Substitutions in a nanobody against ribosomal protein eL18

The target is large ribosomal subunit protein eL18 from unclassified Candidatus Bathyarchaeota.

Target sequence: MSPRRIRSTNPELVRLIRLLKKKARENSAAIWRDLAERLSKPKRRRIAVNLSRLNRYTKGDDTVVVPGKVLGAGSIDHPVKVAAFAFSEQARLKIIKAKGKCITIPELIEMNPKGTNVKIIG

Starting nanobody, numbered sequentially like the target: AVQLQASGGGFVQPGGSLRLSCAASGFTAGSYSAGWFRQAPGKEREFVSYISSSGDSTYYEDSVKGRFTISRDNSKNTVYLQMNSLRAEDTATYYCAALAVKQSYFYPKMYWGQGTQVTVSS

Predicted structure:
């Protein structure tokens, strides 16, 4: 059972995409619409970002969002607040050890409704 | 229903020791990584220590390294924080937290226990 119109059978993805579109309109924030579009792609097109890439493209106390999964390969040596829809266990531990945070995308929207100074990585 | 029950807080003199326990229910042992966070009045909740689902990897905030030891007993589904050489600045409400190893495609899921108070004073 795999209806071709359903990009995921997971109702949480559908709710997240719906939330992003709503918050993009409410806050006049194109970043949330961009994320909604990226997350609407088929699962095989979703990205994975390792810690080495996060480390290279961020500086301390940056806030970033990954429209995909964060993987634990590599290292990160400064605090970054990372929003993503998934984290490997190793990625979570390494980010936390570097004094960063792993948050959900809805949490990021509540904390920063306009998405000011949020970087999209991936 | 996942529940985390933290205990072992109390009043202690500087230089003293306490052992915190976090008993989990609704998780299979080994299916979650776990840690401790603390919050002093007027401050943000901060990371203290974290342990992987297997127990093979541990992480500590720099200010507690050498004084605090995190451990787990998967046969009892419990995580411990042994706190030695306690200082006044360790005074806070301590919260245990768990991250399920299994990933939601959309949300990293963190579960929180109720806090237990630790007060270090003469």

Every structure and effect on binding described here is computed rather than measured.

Problem. The first candidate changes the binder's S to G at position 33 in CDR1 and S to R at position 104 in CDR3. S33 rests against target E89, and S104 hydrogen-bonds to target E12. Where does it stand relative to the incumbent, the best design so far?

Solution. Behind in predicted binding, so the starting design stays. No reliable pose emerges to show which substitution is responsible.

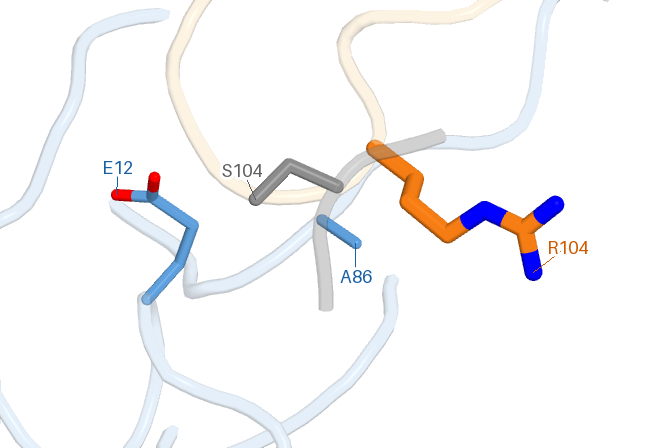
S to R at position 104 near target E12 and A86, with the old side chain gray, the new one orange and target residues blue. Only one of the repeated predictions is pictured each time, with dashes for its possible hydrogen bonds; the description keeps to bonds found in a majority of the models.

Problem. A candidate has S to K at both positions 33 and 53. Both serines contact target E89, with S53 in CDR2 hydrogen-bonding to it. Which binds more tightly, candidate or incumbent?

Solution. The incumbent, by prediction, and it stays. The candidate cannot be placed with confidence. Lysine complements glutamate in charge, but these long side chains may not fit here.

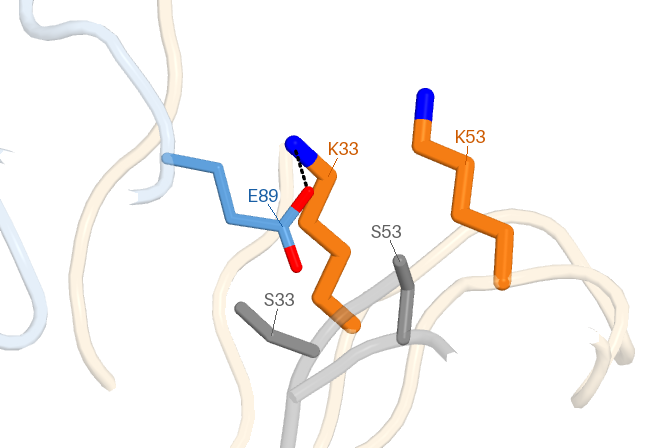
S to K at positions 33 and 53, beside target E89.

Problem. In CDR3, binder L99 lies against target R92, which binder K109 only grazes. What happens to affinity with L to F at position 99 and K to Y at position 109?

Solution. Predicted affinity rises, and both substitutions carry forward. Binder F99 still meets target R92. Binder Y109 hydrogen-bonds to the backbone of target A84, F85 and A86, nestles against A86, F87, I103 and T104, and bonds to R92 through its own backbone. A ring with a polar tip probably suits this mix of nonpolar side chains and exposed backbone, though its effect is not isolated. Binder Y50 also replaces S53 in bonding to target E89.

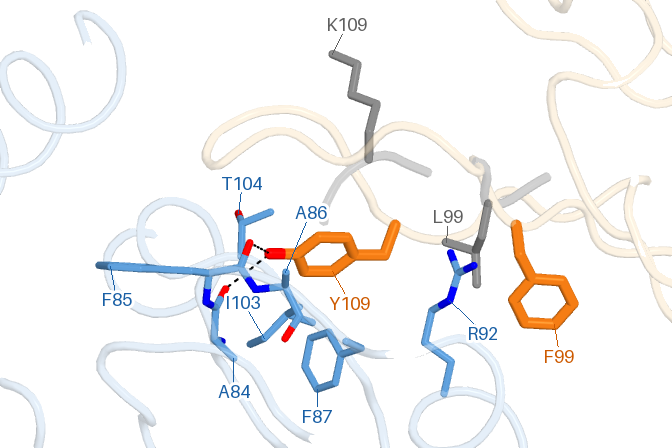
K to Y at position 109 and L to F at position 99, with target A84 to F87, R92, I103 and T104.

Problem. The backbone of binder A100, in CDR3, hydrogen-bonds to target R92. Could A to P at position 100 weaken the interaction?

Solution. Unlikely; it is predicted to strengthen it, and this candidate becomes the incumbent. The same bond persists, so contacts do not explain the gain. Proline may stiffen the loop in its bound shape.

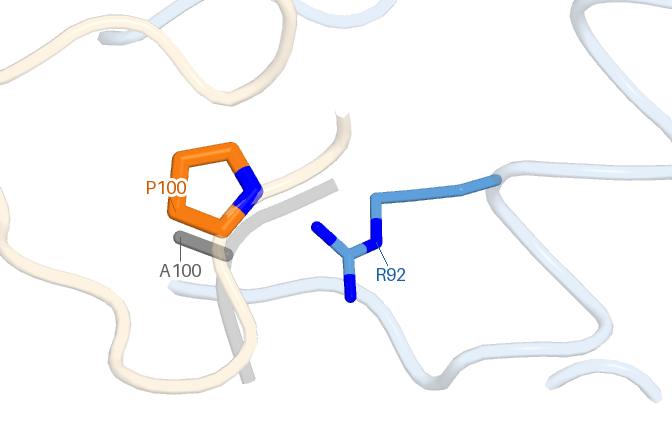
A to P at position 100, beside target R92.

Problem. Binder F99 touches target R92, while Q103, also in CDR3, touches target A86 and hydrogen-bonds to the backbone of F87. What consequence do F to L at position 99 and Q to E at position 103 have?

Solution. Modelled binding becomes much weaker, and the incumbent stays. No dependable pose results. Since leucine already touches target R92 in the starting design, the new negative charge is the likelier cause.

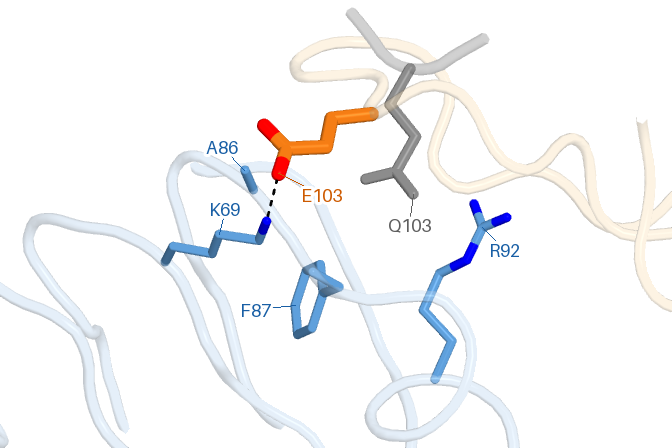
Q to E at position 103, with target K69, A86, F87 and R92.

Problem. Take F to Y at position 106 and Y to K at position 109, both in CDR3. Binder F106 lies against target E12, R15, L16 and P106, while Y109 fills the site around target F87 and I103. Tighter, looser or the same?

Solution. Far looser, as computed, so neither is kept. The binder sits differently, with Y106 against target N10, E12, L13 and F85, and K109 lacking a stable partner. Losing the ring at 109 plausibly removes an anchor.

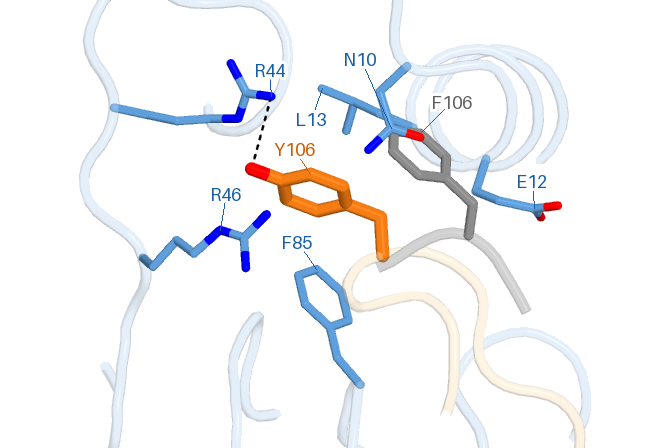
F to Y at position 106 near target N10, E12, L13 and F85, with the old binder overlaid on the new pose.

Problem. Consider P to K at position 108 and Y to Q at position 109. Binder P108 only brushes target E107, while Y109 bonds to the backbone of target A84 and F85. Where does this candidate stand?

Solution. Behind the incumbent in predicted binding, and it is dropped. Binder K108 hardly reaches target E107 despite their opposite charges. Binder Q109 retains target F87, R92, C102 and I103 but loses T104 and the bonds to A84 and F85, which probably explains the decline.

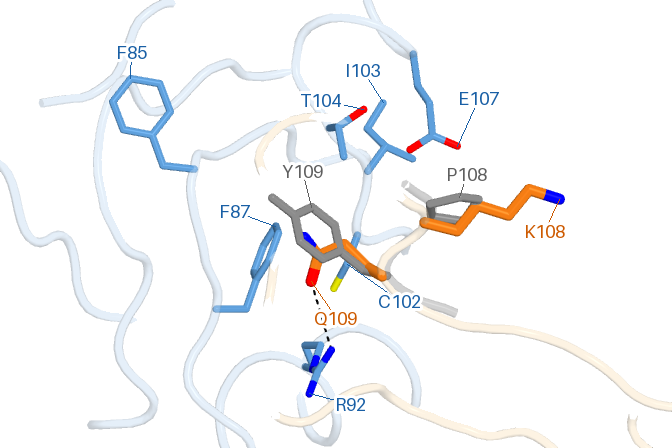
Y to Q at position 109 and P to K at position 108, with target F85, F87, R92, I103 and E107.

Problem. Another candidate has Y to S at position 105 and F to Y at position 106. Binder Y105 covers target E12, L13, L16 and F85, next to binder F106 on target E12, R15, L16 and P106. Does candidate or incumbent bind more tightly?

Solution. The incumbent, by a wide predicted margin, and it stays. Binder S105 touches only target P106. Binder Y106 gains a hydrogen bond to target R15, but neither new residue reaches L16 or F85. The bond seems poor compensation for lost nonpolar contact.

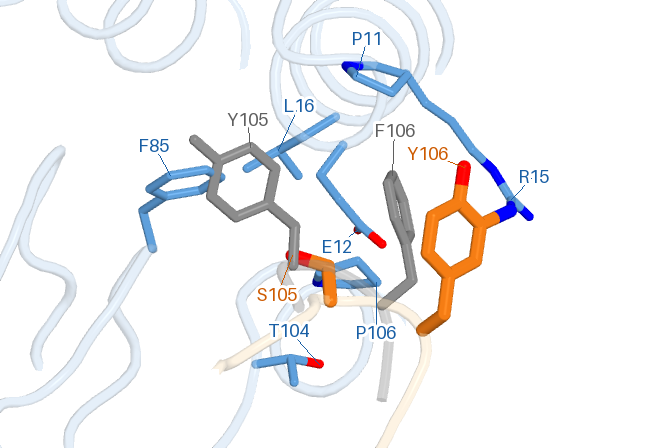
Y to S at position 105 and F to Y at position 106, with target E12, R15, L16, F85 and P106.

Problem. Binder Y105 still covers target E12, L13, L16 and F85, and M110, late in CDR3, meets target I96. What happens to affinity with Y to P at position 105 and M to V at position 110?

Solution. Computed affinity rises, and both are adopted. Binder P105 keeps target E12 and F85, and V110 keeps target I96, now joined by framework W112. Binder S33 gains a hydrogen bond to target E89. Proline may steady the loop and the compact valine may make room for W112, but their contributions cannot be separated.

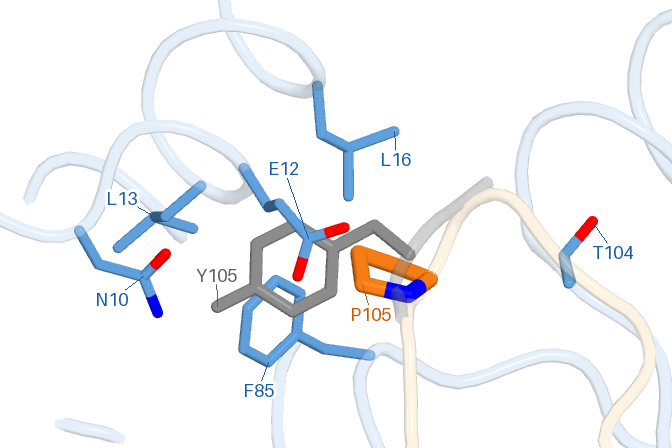
Y to P at position 105, with target E12, L13, L16 and F85.

Problem. Binder P105 sits on target E12 and F85, and Y109 bonds to the backbone of target A84 and F85. Could P to R at position 105 with Y to H at position 109 weaken the interaction?

Solution. Yes, that is the prediction, so both are discarded. The pose shifts, binder R105 finds no lasting contact, and H109 meets target I103 and hydrogen-bonds to E107. Histidine is probably too short to replace tyrosine's bonds, and new salt bridges to target E12 and K99 apparently do not compensate.

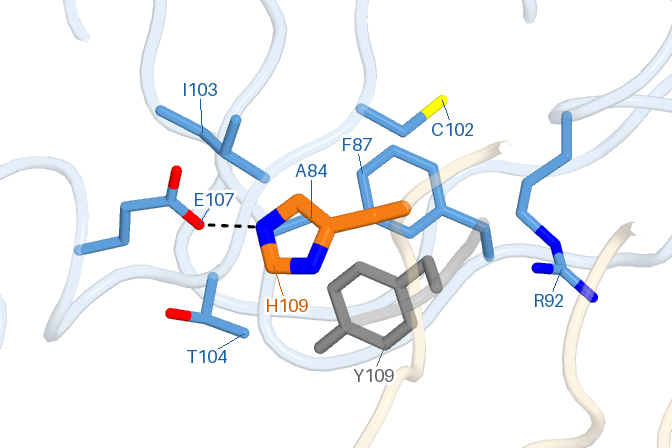
Y to H at position 109, with target A84, F87, I103 and E107.

Problem. Binder F106 rests on target E12, R15, L16 and P106, and V110 on target I96. What follows from F to D at position 106 and V to F at position 110?

Solution. Predicted binding becomes far weaker, and the incumbent remains. With no trustworthy pose, reasons are tentative: aspartate may be repelled by target E12, and phenylalanine may crowd target I96.

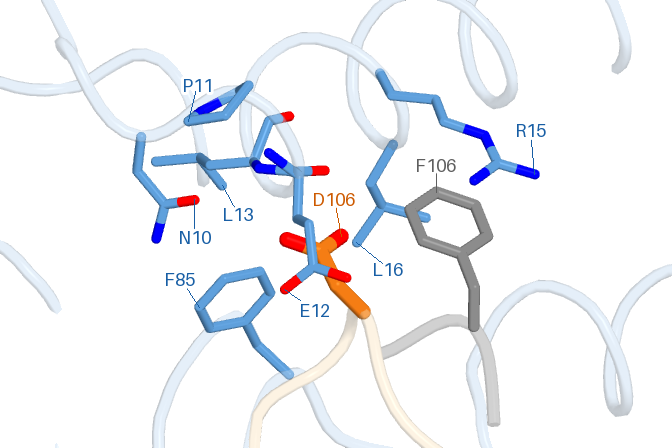
F to D at position 106 near target E12, R15 and L16, with the candidate overlaid on the earlier pose.

Problem. Binder Q103 touches target R92 and bonds to the backbone of F87, while P105 meets target E12 and F85. What is the verdict on Q to G at position 103 and P to S at position 105: tighter, looser or the same?

Solution. Much looser in the model, so neither carries forward. The binder shifts, with G103 holding no steady contact and S105 just skimming target E12. Both substitutions free the backbone, which may leave CDR3 too flexible.

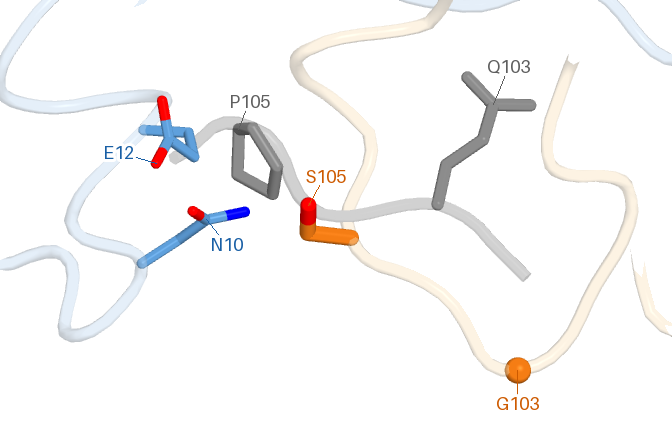
P to S at position 105 and Q to G at position 103 near target N10 and E12, with the old binder overlaid on the new pose.

Problem. Binder Y50, in CDR2, hydrogen-bonds to target E89 and touches L93, while F99 lies against target R92. Where does a candidate with Y to F at position 50 and F to D at position 99 stand?

Solution. Far behind in predicted binding, so the incumbent holds. Its pose is uncertain. Phenylalanine lacks the hydroxyl that bonds to target E89, and aspartate offers little surface for packing against R92; either could matter.

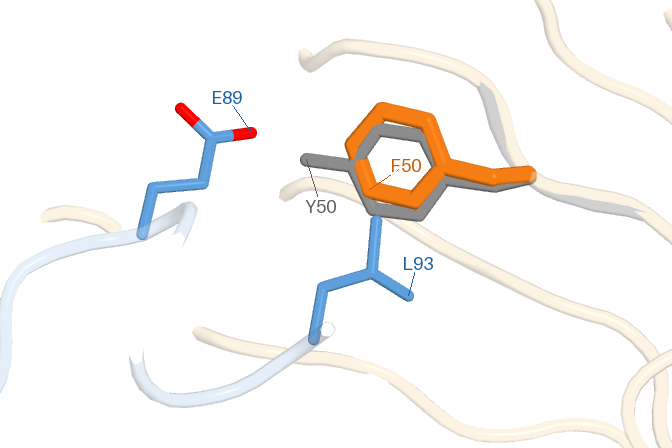
Y to F at position 50 near target E89 and L93, with the candidate overlaid on the earlier pose.

Problem. Binder S104 hydrogen-bonds to target E12, and F106 covers target E12, R15, L16 and P106. Which binds more tightly, the incumbent or a candidate with S to N at position 104 and F to D at position 106?

Solution. The incumbent is expected to, by far, and it stays. Binder N104 touches target E12 without the bond, and D106 has only a salt bridge to target R15. Charge pairing appears not to make up for the lost ring and hydrogen bond.

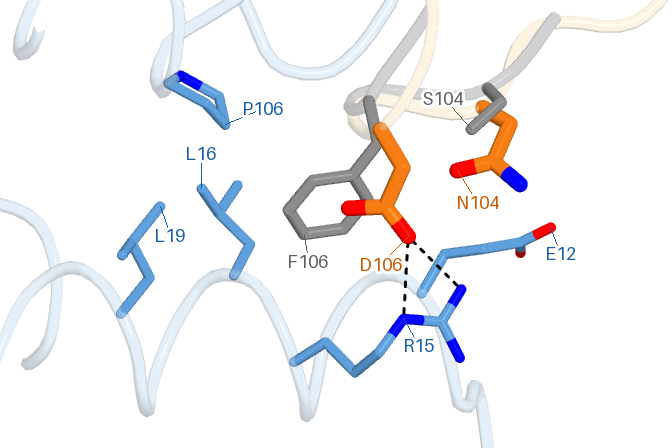
F to D at position 106 and S to N at position 104, with target E12, R15, L16, L19 and P106.

Problem. Binder F99 and Q103 both touch target R92, and Q103 bonds to the backbone of target F87. What happens to affinity with F to L at position 99 and Q to P at position 103?

Solution. Predicted affinity rises, and both are kept. Binder L99 reaches target R92 and L93, P103 stays on target R92 without the bond to F87, and framework E44 gains a salt bridge to target K99. Leucine also accompanies glutamate at 103 in a much poorer candidate, so position 103 matters, perhaps because proline shapes the loop without adding charge.

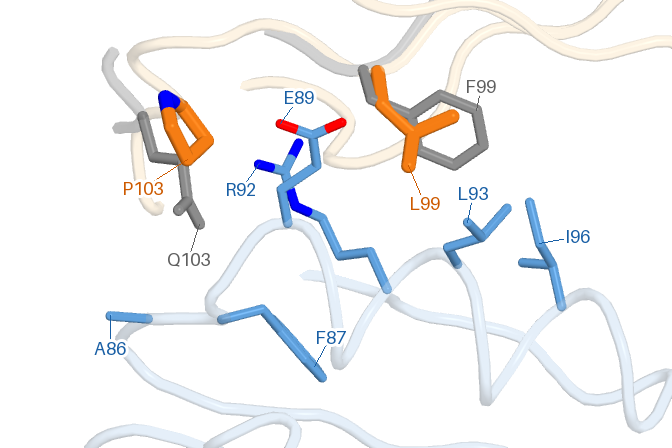
F to L at position 99 and Q to P at position 103, with target A86, F87, R92 and L93.

This candidate is the overall best, far ahead of the start in predicted binding. It differs from the start by P100, P103, P105, Y109 and V110.

Final sequence: AVQLQASGGGFVQPGGSLRLSCAASGFTAGSYSAGWFRQAPGKEREFVSYISSSGDSTYYEDSVKGRFTISRDNSKNTVYLQMNSLRAEDTATYYCAALPVKPSPFYPYVYWGQGTQVTVSS

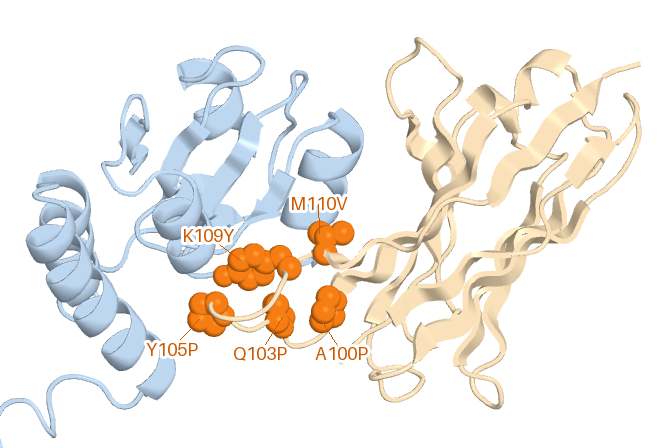
The final complex, with the target pale blue, the binder pale orange and side chains that differ from the start as orange spheres.

The predictions favor an interface carried by CDR3. They prefer tyrosine at binder position 109, lying against target F87 and I103 while bonding to the backbone of A84 and F85, and phenylalanine at 106, against the target helix bearing E12, R15 and L16. The best design has prolines at 100, 103 and 105, probably for loop shape, though only P100 is tested alone.

Around this core, the predictions favor nonpolar side chains at binder position 99, against target R92 and L93, and at 110, against target I96. They also favor keeping the hydroxyls of binder S33 and Y50 for target E89, and of binder S104 for target E12. On the evidence of paired substitutions, they argue against glycine or serine in place of the CDR3 residues at 103 and 105, against removing the rings at 106 and 109, and against adding a charge simply because an opposite one lies nearby.